# Substitution analysis of a minibinder against a SEC22b-like protein

The target is vesicle-trafficking protein SEC22b-like isoform X6 from Halichondria panicea, possibly a single domain of it.

Target sequence: MAHLTLIARASDGLPLSSSIVNEESGRDYAEYQPKAKQIFRKQSSVSPPRCSIECDPGRMVFHYILEEGICYLALCDPTYPAKLAFNYLENLHKDFSEQHGNDVHKASRPYHFIEFGLSDKAGKLVDHSRVPEAND

Starting binder sequence: MKKLKLKNYEDVEINLDEKVFDFDEEIVINALELALELAKDGDIVRVAYYEEKDGKDERVLVIAGLKIVDGKPKPYLKIKAIENYEDFEEELN

The two are predicted to dock like this:
Amino acid sequence: MAHLTLIARASDGLPLSSSIVNEESGRDYAEYQPKAKQIFRKQSSVSPPRCSIECDPGRMVFHYILEEGICYLALCDPTYPAKLAFNYLENLHKDFSEQHGNDVHKASRPYHFIEFGLSDKAGKLVDHSRVPEAND
Amino acid sequence: MKKLKLKNYEDVEINLDEKVFDFDEEIVINALELALELAKDGDIVRVAYYEEKDGKDERVLVIAGLKIVDGKPKPYLKIKAIENYEDFEEELN
Repeated sequence: MAHLTLIARASDGLPLSSSIVNEESGRDYAEYQPKAKQIFRKQSSVSPPRCSIECDPGRMVFHYILEEGICYLALCDPTYPAKLAFNYLENLHKDFSEQHGNDVHKASRPYHFIEFGLSDKAGKLVDHSRVPEAND
Repeated sequence: MKKLKLKNYEDVEINLDEKVFDFDEEIVINALELALELAKDGDIVRVAYYEEKDGKDERVLVIAGLKIVDGKPKPYLKIKAIENYEDFEEELN
């Protein structure tokens, strides 16, 4: 369903969680990650709270919702119904807000809430080797 | 025809549906600038955003891209208000 799911703080675009936790799992969709970052960076008080973005017809589609200063974004096939994508994002919003909503303003490192487990929610395994000290 | 002013794109070709004038101008400009920023690499970018009116979702379709004018790339924009989801899919063609 969603090939890439990202959660970011809208005030500064800080990524909070991702369904991509290693290079292998992100290889097929790596070209979309910079575009997702541009989407997050453009968020403001005048951004639409529900949006679909297609870069090049017939390619993948981003869907996002903006709730309580947090942007929930999914990359989907162009044939996947947008209403189902928004339902998925709304469910993520409910779960994430309940688990971490009070702590979002405290985050200072990218992917502070990677343990939220977006990869498991999308059926992907979490890469446990993604520890900063292990980057050799 | 009403012209929208963008920060960095004063010569942008804009086609406005009359119903777009009922939307918040700052939100429309935000969607246009997002579409143009994403289109910098030569992509055709289509942005649909949803605004609830009278208990119904209404959508604005923004199409942004680059086209060659006199040997130079120039941005273009097309903006249309879409009343339902099926209209969005027709505009994709």

All structures and outcomes are computational predictions, and none has been confirmed by experiment.

## 1. E33G/L34D

The starting design is the first template. In its second helix, E33 forms a salt bridge with target K42, and L34 rests against target I39 and K42. The takeaway for E33G/L34D is that predicted binding deteriorates sharply, so the template is unchanged. No reliable bound structure emerges. Glycine may weaken the helix and aspartate puts charge against a nonpolar surface, but their effects cannot be separated.

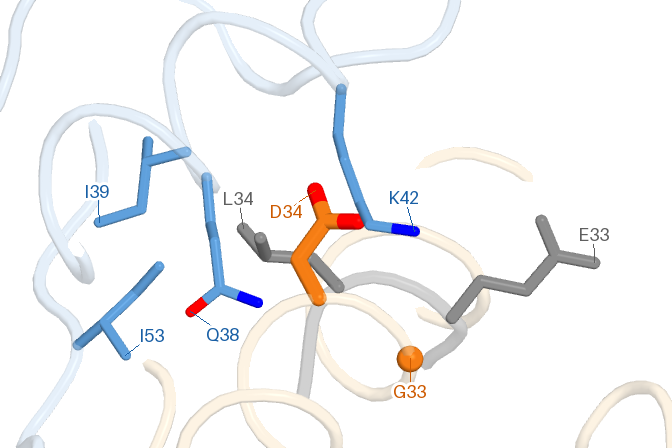
E33G/L34D near target Q38, I39, K42 and I53, with old side chains in gray, new ones in orange and target residues in blue. The close-ups each come from a single predicted structure, whose polar contacts are dashed; the discussion ignores those that don't recur across predictions.

## 2. L34V/D43P

Binder L34 contacts target I39 and K42, while loop residue D43 pairs with target K35 and lies against the like-charged target D56. Benchmarked against the template, L34V/D43P ranks far lower for predicted binding and is discarded. The mutant cannot be placed confidently on the target. Valine's shorter reach and poorer helix propensity could be responsible, as could proline's constraint on the loop.

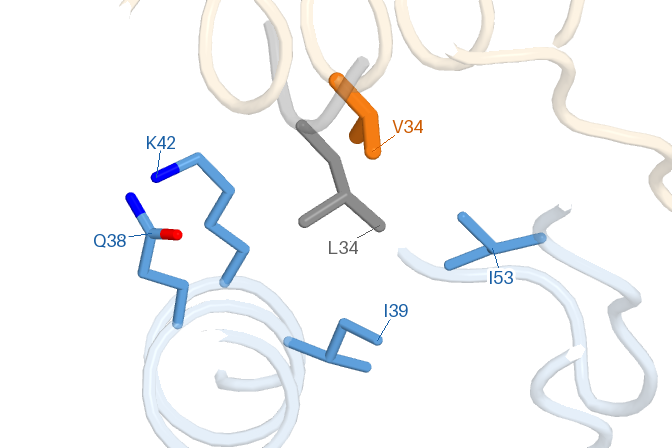
L34V beside target Q38, I39, K42 and I53.

## 3. A48V/Y50H

In the binder's second strand, A48 and Y50 make backbone hydrogen bonds with target S52 and R50, respectively. Y50 also contacts target R50, C51 and F86 and hydrogen-bonds to S52. Engineered into the template, A48V/Y50H greatly tightens modelled binding, and this mutant becomes the template.

Both positions keep their contacts, while binder D41 gains a salt bridge with target K35 and binder Y85 meets target S52. Valine's preference for strands may steady the pairing, and the smaller histidine ring may seat more easily, but neither substitution can be credited alone.

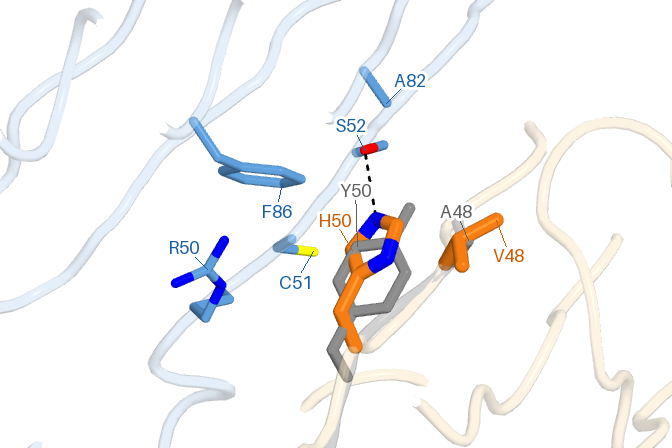
A48V/Y50H with target R50, C51, S52, A82 and F86.

## 4. L38Q/V48K

Binder L38, in the second helix, touches target Q38 and I39 and makes a backbone hydrogen bond to K35; binder V48 pairs with target S52. If L38Q/V48K is tested, it should come out far behind the template, which is retained. No dependable complex is predicted. Exchanging nonpolar side chains for polar ones plausibly disrupts packing at the interface or within the binder.

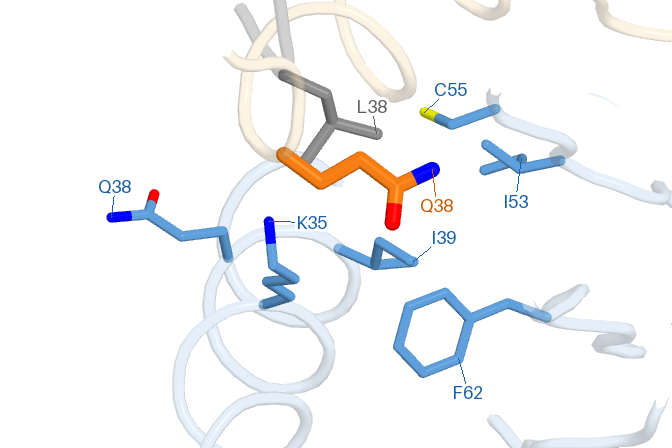
L38Q among target K35, Q38, I39, I53, C55 and F62.

## 5. V48M

Binder V48 engages target S52 through backbone hydrogen bonding. With V48M, predicted affinity is diminished relative to the template, so valine stays. Methionine preserves the pairing and adds packing against target S52, but binder Y85 loses contact with target S52 and A82. The longer, flexible side chain may displace that tyrosine.

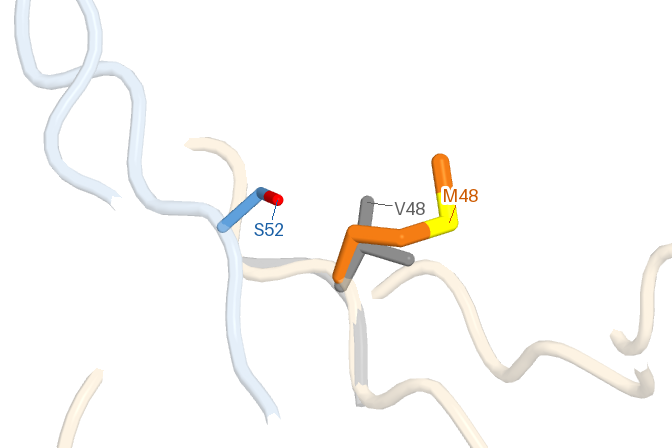
V48M next to target S52.

## 6. I27V/L38W

Along the binder's second helix, I27 lies against target P48, and L38 against target Q38 and I39. The computed binding outlook for I27V/L38W is strongly negative, and neither substitution is kept.

V27 touches target V46 and P48, while W38 spreads across target K35, Q38, I39, I53, C55 and F62 and hydrogen-bonds to Q38. The binder shifts, however, separating its N30 from target V46 and its L34 from target I39. The bulky indole may gain its contacts by pushing the helix out of position, although I27V could also contribute.

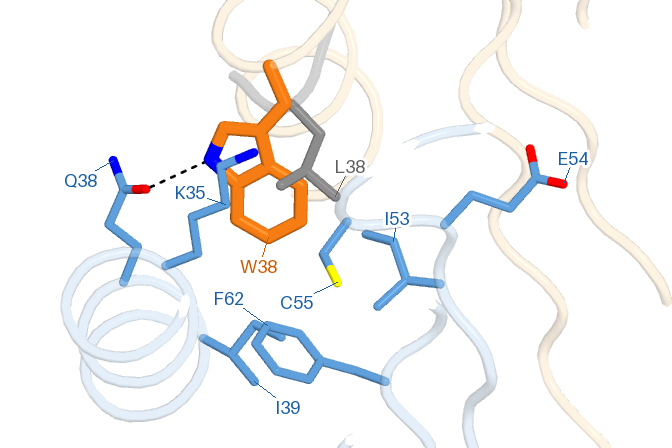
L38W with target K35, Q38, I39, I53, C55 and F62, the old binder superimposed on the new pose.

## 7. E26D

E26, in the binder's second helix, leans on target V46. For E26D, the prediction is that binding deteriorates markedly, and glutamate is retained. Aspartate still reaches target V46, while the backbone pairing between binder I44 and target D56 disappears. The local contacts do not explain so large a penalty; aspartate's lower helix propensity is one possibility.

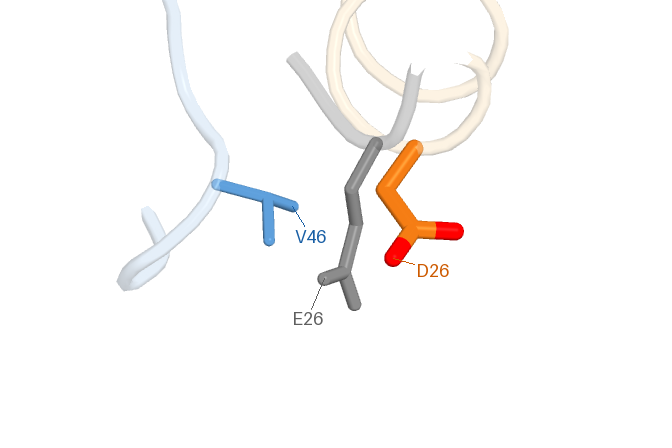
E26D beside target V46.

## 8. H50W

Binder H50 sits against target R50, C51 and F86, with hydrogen bonds to R50 and S52. Compared with the template, H50W ranks much lower for computed binding and is set aside. Tryptophan keeps these interactions and also presses on target S52, but binder D41 and Y85 lose their respective contacts with target K35 and S52. A larger ring here probably disturbs how the rest of the binder sits.

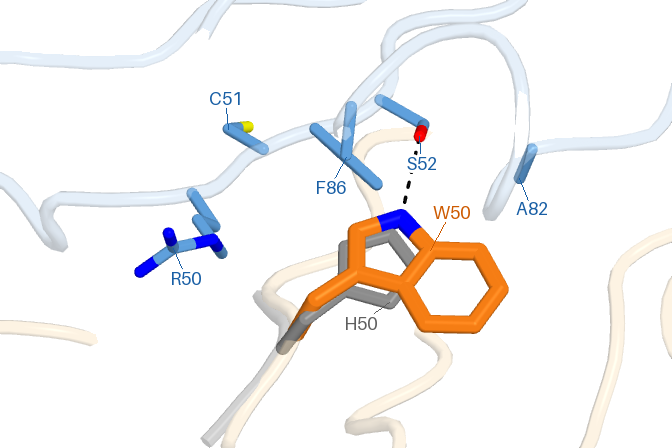
H50W with target R50, C51, S52, A82 and F86.

## 9. I44T/F88H

Both positions lie in binder loops: I44 hydrogen-bonds through its backbone to target D56, and F88 grazes target E54. Introduced into the template, I44T/F88H is predicted to loosen binding and is not carried forward.

T44 retains the hydrogen bonds, whereas H88 has no persistent target contact. Binder Y49 gains target P49 and binder E52 forms a salt bridge with target R50, but binder Y85 leaves target S52. Reduced hydrophobicity might unsettle either loop, though the contacts single out no cause.

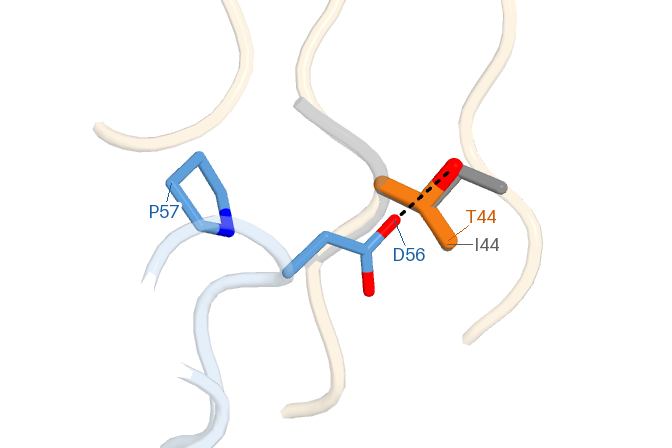
I44T near target D56 and P57.

## 10. I27R

Binder I27 makes a nonpolar contact with target P48. If tested, I27R is expected to fall far behind the template, so isoleucine remains. Arginine reaches target V46 and P48, but losses elsewhere include the salt bridge from binder D41 to target K35 and the contact of binder H50 with target C51. A long, charged side chain seems poorly matched to this small hydrophobic patch.

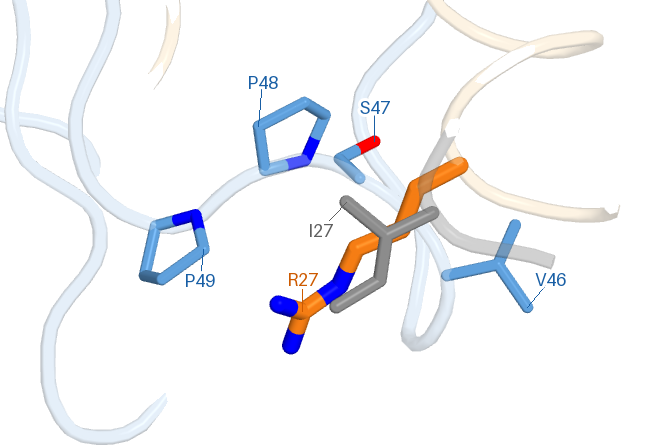
I27R alongside target V46, S47, P48 and P49.

## 11. A31M

A31, in the binder's second helix, only brushes target P48. Modelled affinity for A31M is reduced, and the template stands. Methionine makes fuller contact with target P48, and binder Y49 gains target P49. However, binder D43 loses target K35 and D56, and binder I44 loses its backbone pairing with target D56. The added bulk may wedge the partners apart.

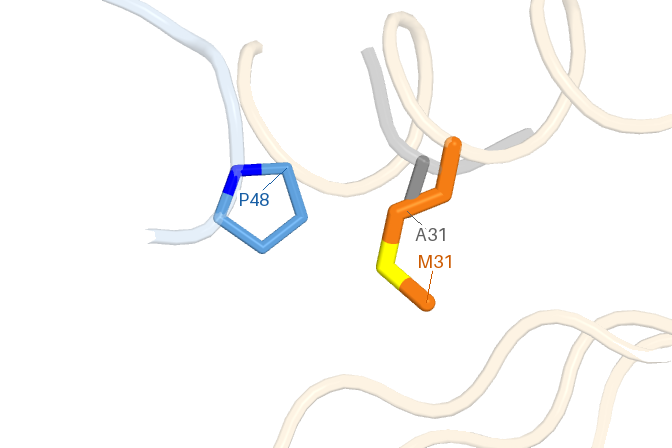
A31M next to target P48.

## 12. L34F

Binder L34 nestles against target I39 and K42. The predicted binding outlook for L34F is very unfavorable, and leucine is kept. Phenylalanine retains target K42 but trades I39 for P48 and Y64. Binder E37 and L38 gain contacts, yet binder E26 and I27 come away from target V46 and P48. The ring likely tilts the helix, lifting its earlier turns off the target.

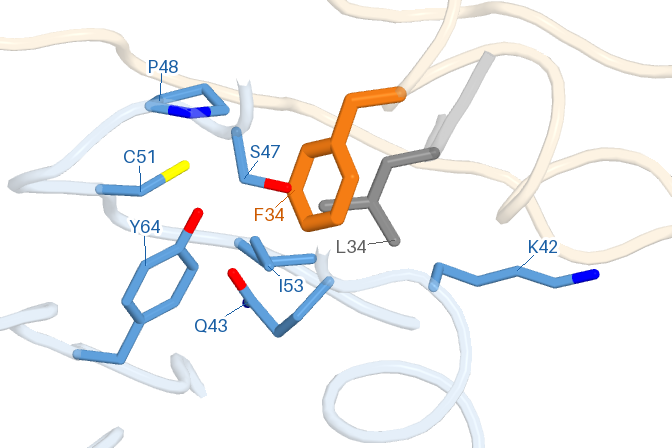
L34F among target K42, P48, I53 and Y64.

## 13. A31V/L38T

Binder A31 lies at the margin of target P48, while L38 engages target K35, Q38 and I39. The upshot of A31V/L38T is that computed binding deteriorates greatly, leaving the template in place. V31 settles against target P48, but T38 scarcely reaches target K35 and Q38, and binder D41 and D43 both lose their salt bridges to K35. Threonine is probably too short and polar to replace leucine, and extra bulk at position 31 may add to the cost.

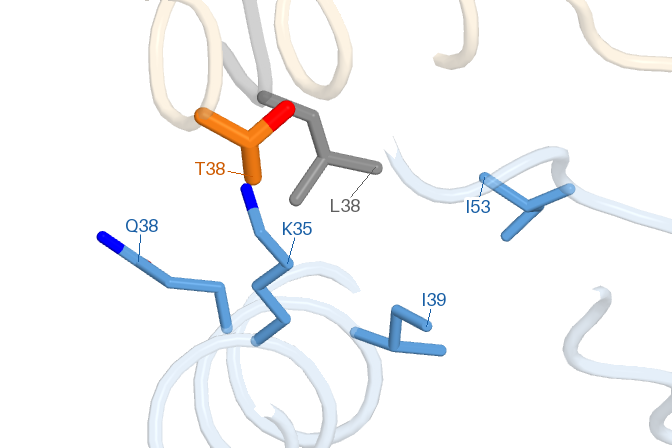
L38T with target K35, Q38, I39 and I53.

## 14. N30S/H50Y

Binder N30 touches target V46 and S47 from the second helix, and H50 contacts target R50, C51, S52 and F86. Set against the template, N30S/H50Y ranks far lower for predicted binding and is dropped.

S30 keeps target V46 and hydrogen-bonds to S47. The restored tyrosine adds packing against target S52, while binder D41 and Y85 lose target K35 and S52, respectively. The resemblance to H50W suggests that a small ring is preferable, although N30S may share responsibility.

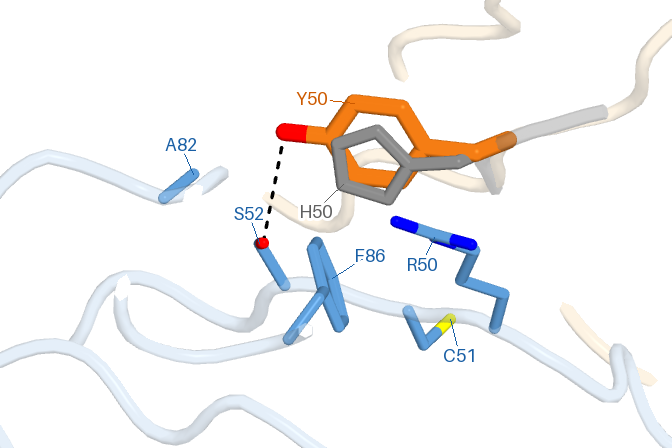
H50Y with target R50, C51, S52, A82 and F86.

## 15. I44P

The backbone of binder loop residue I44 hydrogen-bonds to target D56. Built into the template, I44P tightens predicted binding, and the mutant becomes the new template. Proline only skims target E54, C55 and P57; the hydrogen bonds are gone, as is the salt bridge between binder D43 and target K35. The contacts do not account for the gain. Proline may instead hold the loop in a shape suited to the strand pairing that follows it.

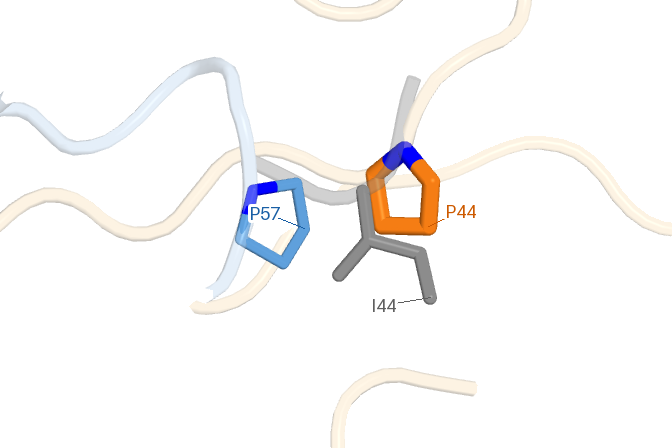
I44P beside target P57.

## 16. L38P/R46N

Binder L38 contacts target K35, Q38, I39 and C55. R46, in the binder's second strand, holds target E54 through backbone pairing and a salt bridge. In a test, L38P/R46N should trail the template by a wide margin, so it is rejected. No binding mode is predicted with confidence. Proline probably distorts the helix, and asparagine cannot supply the salt bridge.

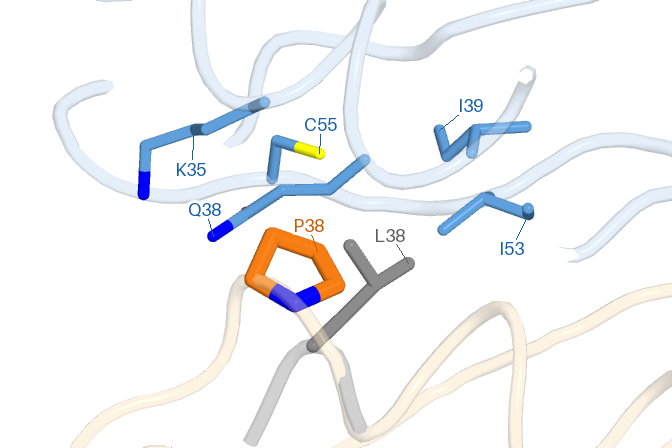
L38P among target K35, Q38, I39, I53 and C55.

## Final design and target preferences

The best design is mutant 15, which carries I44P/A48V/Y50H. Its interface is confidently modelled, and its predicted binding is far better than that of the starting design.

Final binder sequence: MKKLKLKNYEDVEINLDEKVFDFDEEIVINALELALELAKDGDPVRVVYHEEKDGKDERVLVIAGLKIVDGKPKPYLKIKAIENYEDFEEELN

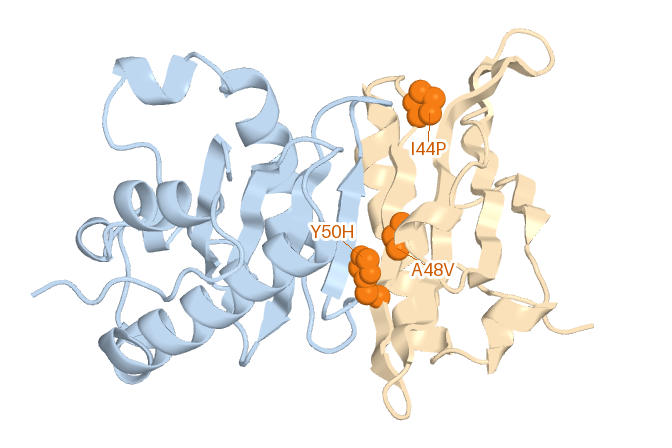
The final complex, with the target in pale blue, the binder in pale orange and the substituted side chains as orange spheres.

The predictions favor a binder strand paired with target R50 to E54. Binder R46 supplies a positive charge for target E54, while V47 and Y49 cover target I53 and P48. Compact valine at position 48 and histidine at 50 are favored together, with binder Y85 against target S52 and A82. Proline suits loop position 44, even without the hydrogen bonds to target D56.

On the accompanying helix, the predictions favor medium-sized aliphatic side chains: I27 against target P48, L34 against target I39 and K42, and L38 against target Q38, I39 and C55. They also favor keeping glutamate at 26 and alanine at 31, with binder D41 positioned to pair with target K35. They argue against arginine at 27, added bulk at 31, 34, 48 or 50 and, from double mutants only, polar residues at 34 or 38 and tryptophan or proline at 38. Side chains that preserve the seating of both helix and strand generally fare better than larger ones that add local contacts.